# Mutations at the interface of a minibinder and a Fis-like protein

The starting design is a 63-residue minibinder that lays two helices across a largely helical surface of its target, a putative Fis-like DNA-binding protein from Gammaproteobacteria.

Target sequence: MTDPVSNDTWQGEAHATDERRGQPLRECVRAALQRYFAQLGDHRPSGLYSMVIGEVEAPLLETVMHYARGNQTCAAEILGINRSTLRKKLKEHGLG

Starting design: MLKDALIEIVSALILMAAEAIEEKGEKNGTPEEAEKLADGYLRHAAKSMKRLEKRLDAMEAAQ

Computed backbone of the complex, before any changes:
């Protein structure tokens, strides 16, 4: 098996290609949010914050904990949050 | 589609986070270390995005 299933190629560049065209990623987020709400119609969104922020946050926590060699004090300093907040987030993501 | 818009939102935010990680690392250390940290983030994020996509597919199928 030579196919790198564990070596997943990042495809987000294809979805957020505006960096190559000089358009800020902020505008990509805004446009995508506008499309999301337009497609949602009269349905009330729920859990959007947790869904979106959680997917961005989980890999950040994993990466920083790896570089801190599991030291929560060090990781919290890198992240700029207090240790109790980090501990809560690690539990939320199943990393604690 | 709702799924596609959500994926675009998260993907753009992940790329913004990776840029911030790399930029801060370059200010505080070596460009090589900053690039490795950002690459590590993107590798974890790629796996997270595949899991998100599967969850969104499952939610769509349950409708």
């Amino acid at each position: 098996m030579t196919d790198p299933v564990s070596n997943d190629t990042w495809q987000g560049e294809a979805h957020a290609t505006d960096e190559r065209r000089g358009q800020p990623l902020r505008e990509c987020v805004r446009a995508a949010l506008q499309r999301y709400f337009a497609q949602l119609g009269d349905h009330r969104p729920s859990g959007l914050y947790s869904m979106v922020i959680g997917e961005v946050e989980a890999p950040l926590l994993e990466t920083v904990m790896h570089y801190a060699r599991g030291n929560q004090t060090c990781a919290a300093e890198i992240l700029g949050i207090n240790r109790s907040t980090l501990r809560k987030k690690l539990k939320e993501h199943g990393l604690g | 589609m709702l799924k596609d818009a959500l994926i675009e939102i998260v993907s753009a935010l992940i790329l913004m986070a990776a840029e911030a990680i790399e930029e801060k690392g370059e200010k505080n250390g070596t460009p090589e270390e900053a690039e490795k940290l950002a690459d590590g983030y993107l590798r974890h994020a790629a796996k997270s995005m595949k899991r998100l996509e599967k969850r969104l597919d499952a939610m769509e199928a349950a409708q």

Binder helix 1 rests Leu6, Ile9 and Leu13 on a hydrophobic patch that includes target Val29, Tyr36 and Val52, while its Glu8 pairs with target Arg35. Helix 2 covers the target from Met51 to Tyr67. All structures and binding outcomes here come from prediction rather than experiment.

## 1. Met1Ser

The Met1Ser variant, built from the starting design, is the stronger predicted binder. Both residues hydrogen-bond to target Gln39 through the backbone, suggesting that this terminal loop has no use for a long hydrophobic side chain. Binder His44 also gains a hydrogen bond to target Thr63. This variant becomes the working design.

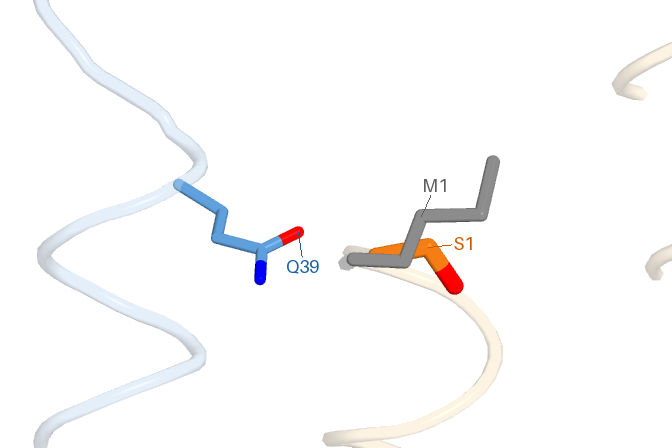
Met1Ser beside target Gln39, with the old side chain gray, the new one orange and target residues blue. Throughout, dashed lines are the polar contacts of just the one model drawn; the discussion ignores those that don't recur across predictions.

## 2. Ala45Tyr

Ala45Tyr likely disfavors complex formation severely. Alanine in helix 2 sits against target Pro59, whereas the variant cannot be placed reliably. There is probably no room for an aromatic ring, and alanine stays.

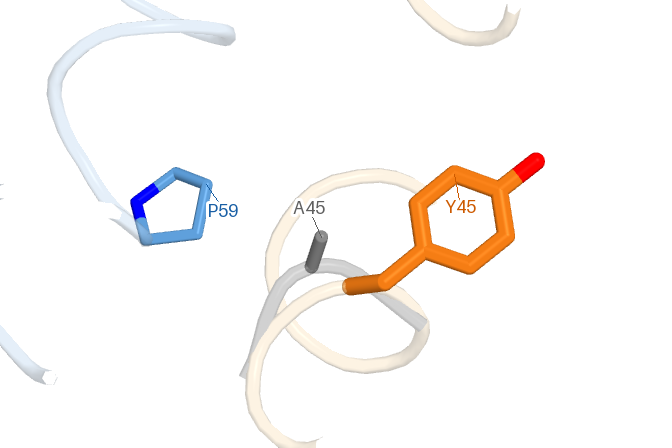
Ala45Tyr with target Pro59.

## 3. Gly40His

Once Gly40His is introduced, predicted binding weakens. Glycine in helix 2 offers a backbone hydrogen bond to target Thr63; histidine also bonds to that residue and reaches target His66. Binder His44 meanwhile switches its hydrogen bond from target Thr63 to Glu62, so the added bulk may disturb its surroundings. Glycine is retained.

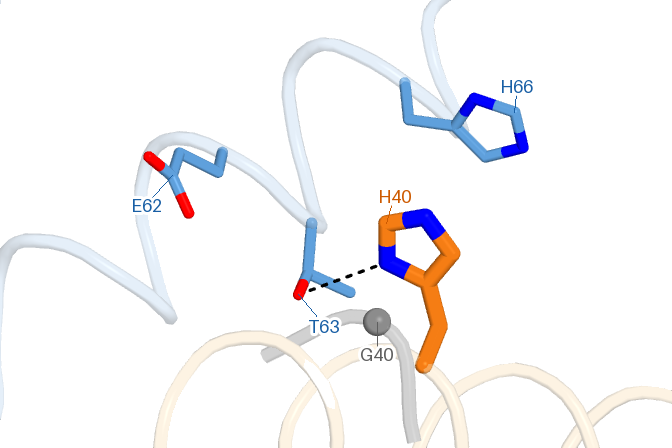
Gly40His with target Glu62, Thr63 and His66.

## 4. Glu19Asp, Leu37Ser and Tyr41Phe

The variant with Glu19Asp, Leu37Ser and Tyr41Phe is a far weaker predicted binder than the working design and has no dependable pose. Beforehand, Glu19 grazes target Leu25, Leu37 lies against target Thr63 and Tyr67, and Tyr41 hydrogen-bonds to the backbone of target Val56. Losing the leucine's bulk or the tyrosine's hydroxyl could be costly, but neither change is tested alone.

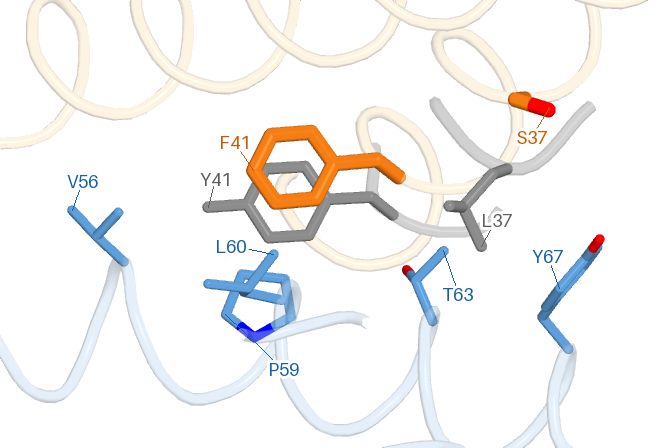
Tyr41Phe and Leu37Ser with target Val56, Pro59, Leu60, Thr63 and Tyr67.

## 5. Ile9Leu, Lys24Asn and Ala46Glu

Together, Ile9Leu, Lys24Asn and Ala46Glu likely disfavor complex formation and are set aside. Leu9 occupies the same hydrophobic patch as isoleucine but trades target Tyr36 for Val29. Binder position 24 still lacks a stable contact, and Glu46 gains only a faint one with target Asn7. Altered branching at position 9 is one possible cause.

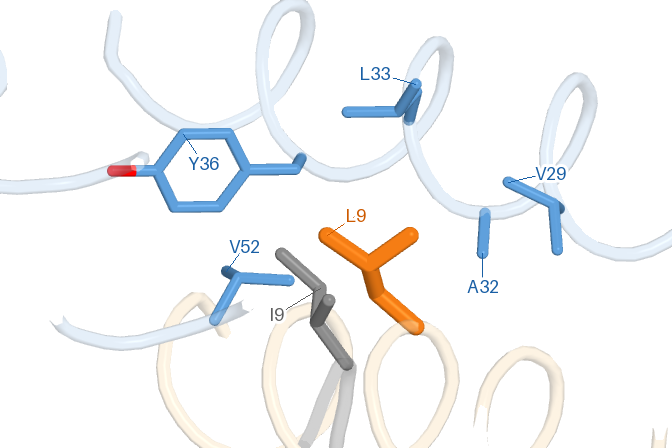
Ile9Leu with target Val29, Ala32, Leu33, Tyr36 and Val52.

## 6. Ile14Val, Leu15Met and Gly40Asn

With Ile14Val, Leu15Met and Gly40Asn, the design becomes a weaker binder in the model. The shorter Val14 nearly loses target Val56, Met15 preserves contact with target Leu25, and Asn40 lacks glycine's backbone hydrogen bond to target Thr63. Either loss may contribute, and none of the mutations is kept.

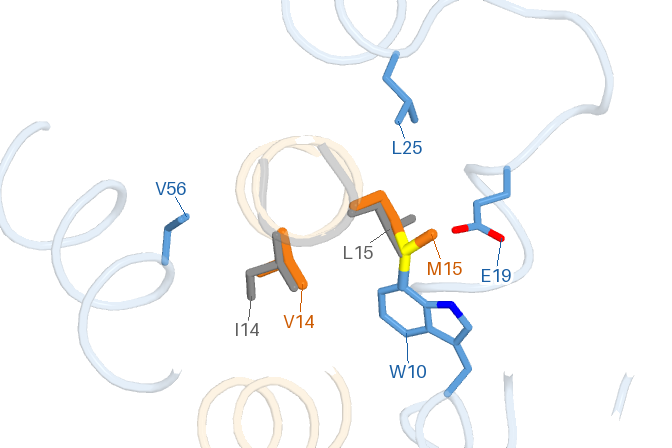
Leu15Met and Ile14Val with target Trp10, Glu19, Leu25 and Val56, the old binder overlaid on the new pose.

## 7. Ser1Leu

Built from the working design, the Ser1Leu variant is the weaker predicted binder. The backbone bond to target Gln39 persists, while binder Ala5 loses contact with target Arg35. Like methionine, leucine seems to add hydrophobic surface with nowhere to bury it.

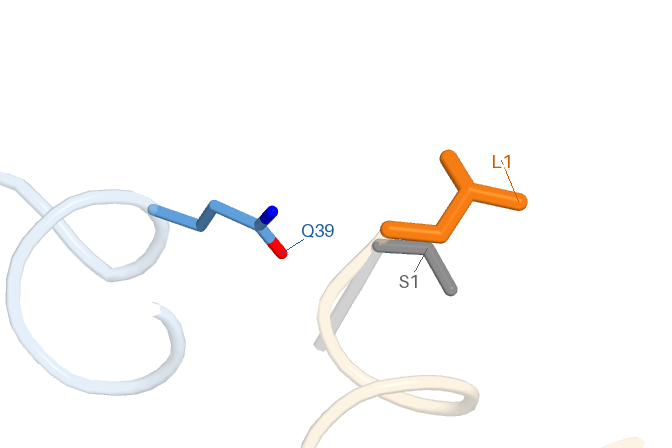
Ser1Leu with target Gln39, the old binder overlaid on the new pose.

## 8. His44Ser

His44Ser likely leaves complex formation about unchanged and is not adopted. Serine maintains helix 2's contact with target Pro59 and hydrogen-bonds to target Glu62 instead of Thr63. The imidazole ring therefore appears dispensable.

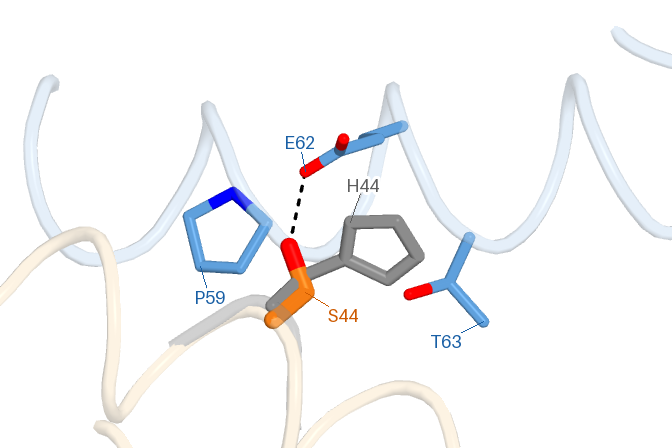
His44Ser with target Pro59, Glu62 and Thr63, the old binder overlaid on the new pose.

## 9. Ala5Ser

Once Ala5Ser is introduced, predicted binding tightens. This helix 1 residue still rests against target Arg35 and Tyr36 and adds a hydrogen bond to target Gln39, which loses its bond to the backbone of binder Ser1. A small hydroxyl-bearing side chain seems to suit the neighboring amide. Ala5Ser joins the working design.

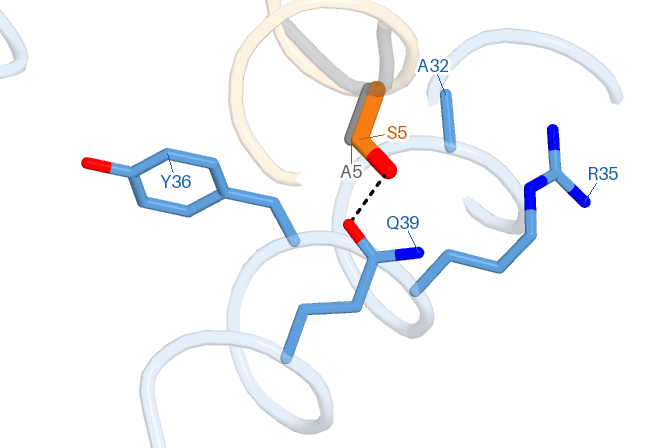
Ala5Ser with target Ala32, Arg35, Tyr36 and Gln39, the old binder overlaid on the new pose.

## 10. Ala46Met

The Ala46Met variant is computed to bind more weakly than the updated working design. Both side chains now meet target Trp10 from helix 2, so methionine finds no new partner. Binder Glu19 loses contact with target Leu25, but the contacts offer no clear explanation.

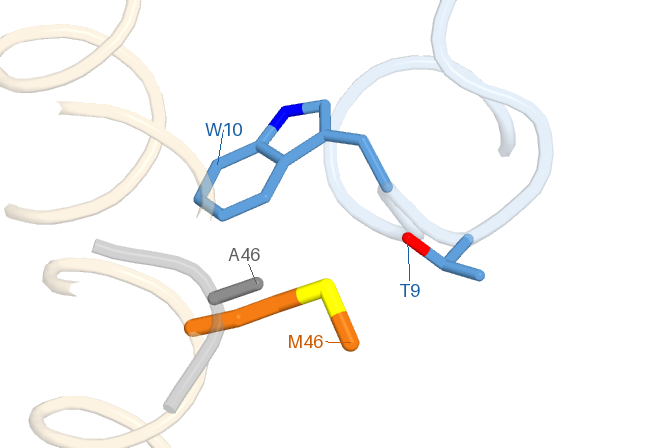
Ala46Met with target Thr9 and Trp10.

## 11. Leu2Tyr, Glu8Ser and Ala12Val

Combining Leu2Tyr, Glu8Ser and Ala12Val in helix 1 likely disfavors complex formation. Tyr2 adds target His43 to leucine's contacts, and Val12 fits more closely against target Leu25, Cys28 and Val29. However, the salt bridge to target Arg35 disappears, and binder Leu15 and Glu19 lose target Leu25. These losses may outweigh the added packing, and the set is dropped.

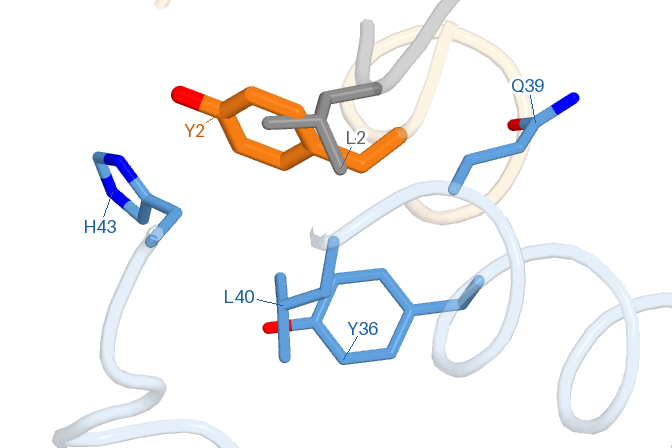
Leu2Tyr with target Tyr36, Gln39, Leu40 and His43.

## 12. Ile7Val

With Ile7Val, predicted binding is neither appreciably tighter nor weaker. Either side chain reaches target His15 from helix 1, suggesting that isoleucine's extra carbon matters little. Isoleucine remains.

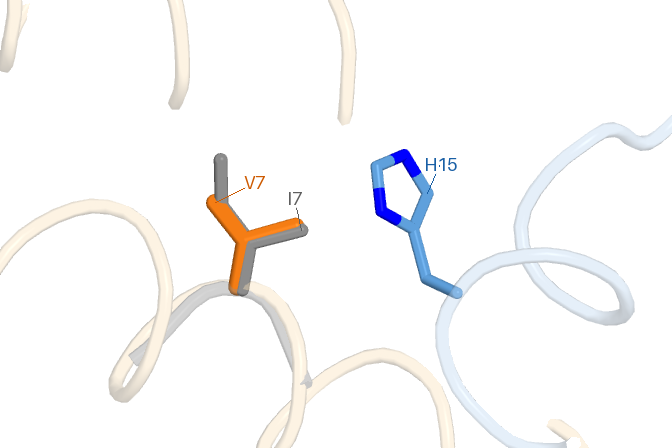
Ile7Val with target His15.

## 13. Glu8Thr, Ala12Trp and Met16Phe

The variant carrying Glu8Thr, Ala12Trp and Met16Phe is a much weaker predicted binder and is discarded. Trp12 engages target Arg20, Leu25 and Cys28, but Thr8 gives up the salt bridge to target Arg35, and Phe16 lacks methionine's contact with target Arg26. Lost charge pairing and crowding by two aromatic residues are both plausible causes.

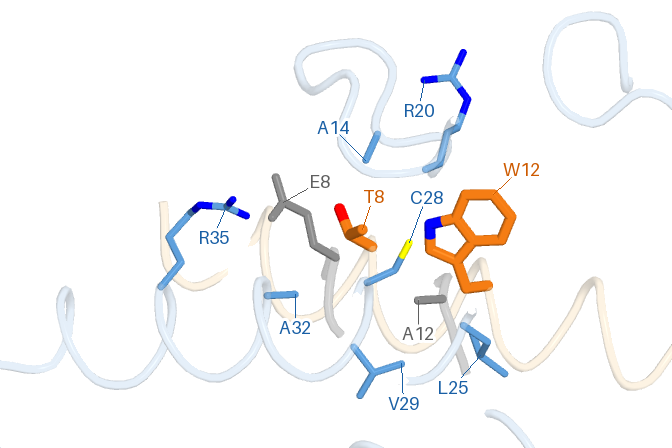
Ala12Trp and Glu8Thr with target Ala14, Arg20, Leu25, Cys28, Val29, Ala32 and Arg35.

## 14. Leu52Phe

Leu52Phe likely favors complex formation. In the working design, this helix 2 leucine lies against target Glu55 alone, whereas phenylalanine also covers target Met51. Aromatic rings often pack well with methionine, which may explain the gain. The mutation is carried forward.

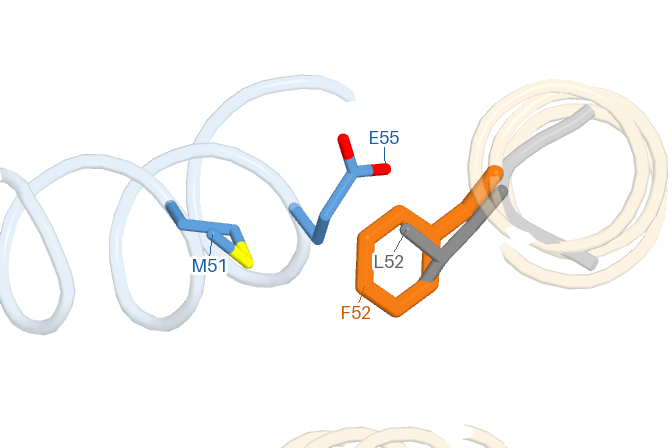
Leu52Phe with target Met51 and Glu55.

## 15. Ser1Tyr

Once Ser1Tyr is introduced, predicted binding becomes far weaker. Tyrosine makes a backbone hydrogen bond to target Gln39, which serine now only brushes, so the contacts do not explain the drop. Serine stays, having outperformed methionine, leucine and tyrosine.

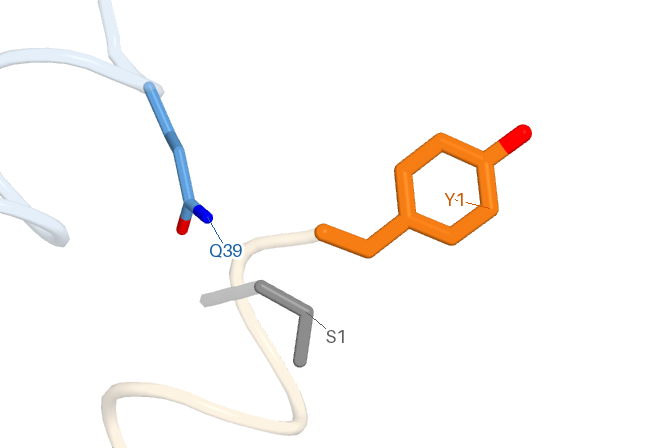
Ser1Tyr with target Gln39.

## 16. Ala12Leu

The Ala12Leu variant is expected to bind about as well as the working design and is not kept. Leucine firms up alanine's marginal contacts with target Cys28 and Val29, while binder Ile9 exchanges target Val52 for Tyr36. The extra bulk seems to redistribute packing without a net benefit.

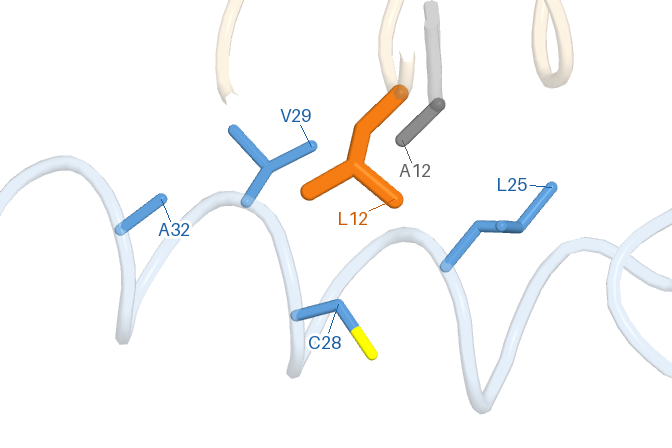
Ala12Leu with target Leu25, Cys28, Val29 and Ala32.

## 17. Ala17Val, Leu42Thr and His44Val

Together, Ala17Val, Leu42Thr and His44Val likely favor complex formation. In helix 1, Val17 reaches target Leu60, where alanine has no lasting contact. In helix 2, Thr42 lets go of target Trp10, and Val44 stays against target Pro59 and Glu62 without histidine's bond to target Thr63. New hydrophobic packing may outweigh these losses, although no single mutation can be credited. All three enter the working design.

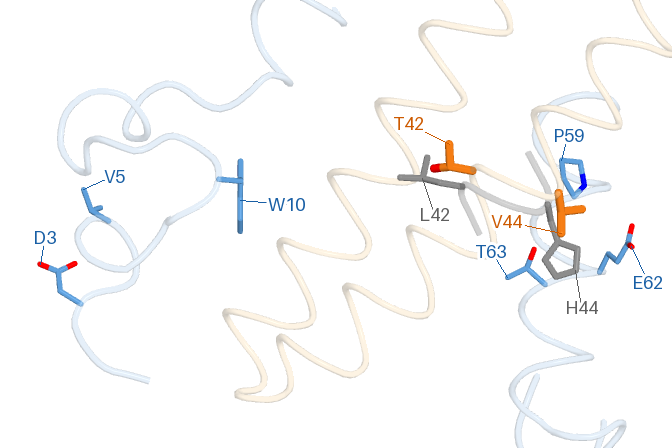
His44Val and Leu42Thr with target Asp3, Val5, Trp10, Pro59, Glu62 and Thr63.

## 18. Leu6Ala, Ile21Lys and Glu33Ala

With Leu6Ala, Ile21Lys and Glu33Ala, predicted binding weakens sharply and the pose becomes uncertain. Beforehand, Leu6 nestles against target Tyr36 and Met51, while binder Ile21 and Glu33 skim target Leu60 and Tyr67, respectively. Shrinking the leucine or placing a charge near a hydrophobic surface could be responsible. The set is rejected.

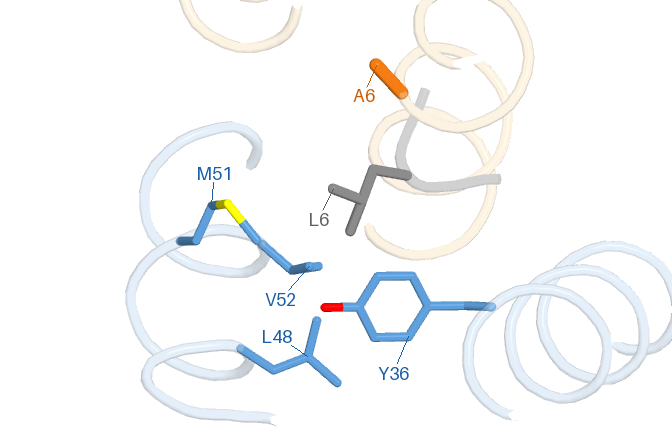
Leu6Ala with target Tyr36, Leu48, Met51 and Val52, the variant overlaid on the earlier design's pose.

## 19. Glu33Asp

The Glu33Asp variant roughly matches the working design in predicted binding. Both acidic side chains make only glancing contact with target Tyr67 from helix 2, so their length probably matters little. Glutamate is retained.

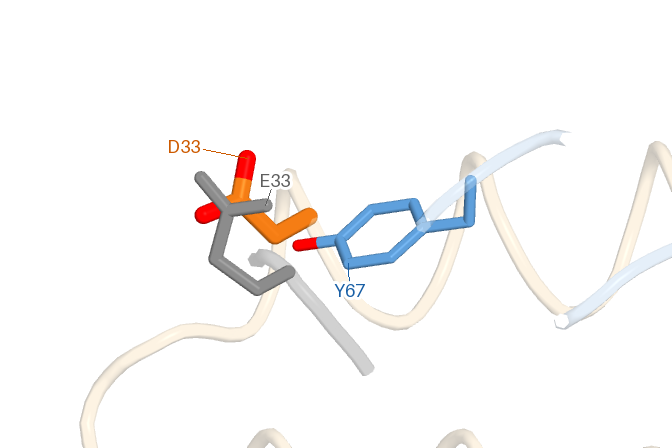
Glu33Asp with target Tyr67.

## What the target asks of a binder

The best design carries Met1Ser, Ala5Ser, Ala17Val, Leu42Thr, His44Val and Leu52Phe. It is predicted to bind far better than the starting design, with a confidently modelled interface.

Final design: SLKDSLIEIVSALILMVAEAIEEKGEKNGTPEEAEKLADGYTRVAAKSMKRFEKRLDAMEAAQ

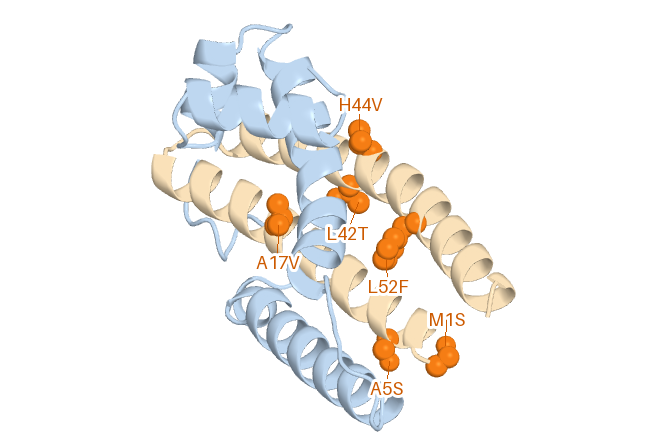
The final complex, with the target pale blue, the binder pale orange and side chains that differ from the start as orange spheres.

The predictions favor an aliphatic face on helix 1, where binder Leu2, Leu6, Ile9, Val10 and residues 13 to 17 cover the target's hydrophobic surface. On helix 2, they favor aliphatic Leu37, compact residues at 44 and 45 against target Pro59, and an aromatic ring at 52 beside target Met51. Polar contacts complete the interface: Ser5 with target Gln39, Glu8 with target Arg35, Tyr41 with the backbone of target Val56, and binder Ser48 and Arg55 with target Glu55.

Single mutations argue against large side chains at binder positions 1, 40, 45 and 46. Combined mutations suggest, less directly, that the charge of Glu8, the bulk of Leu6 and Leu37, and the hydroxyl of Tyr41 are worth preserving. Binder positions 7, 12, 33 and 44 each accept a substitution with little predicted effect.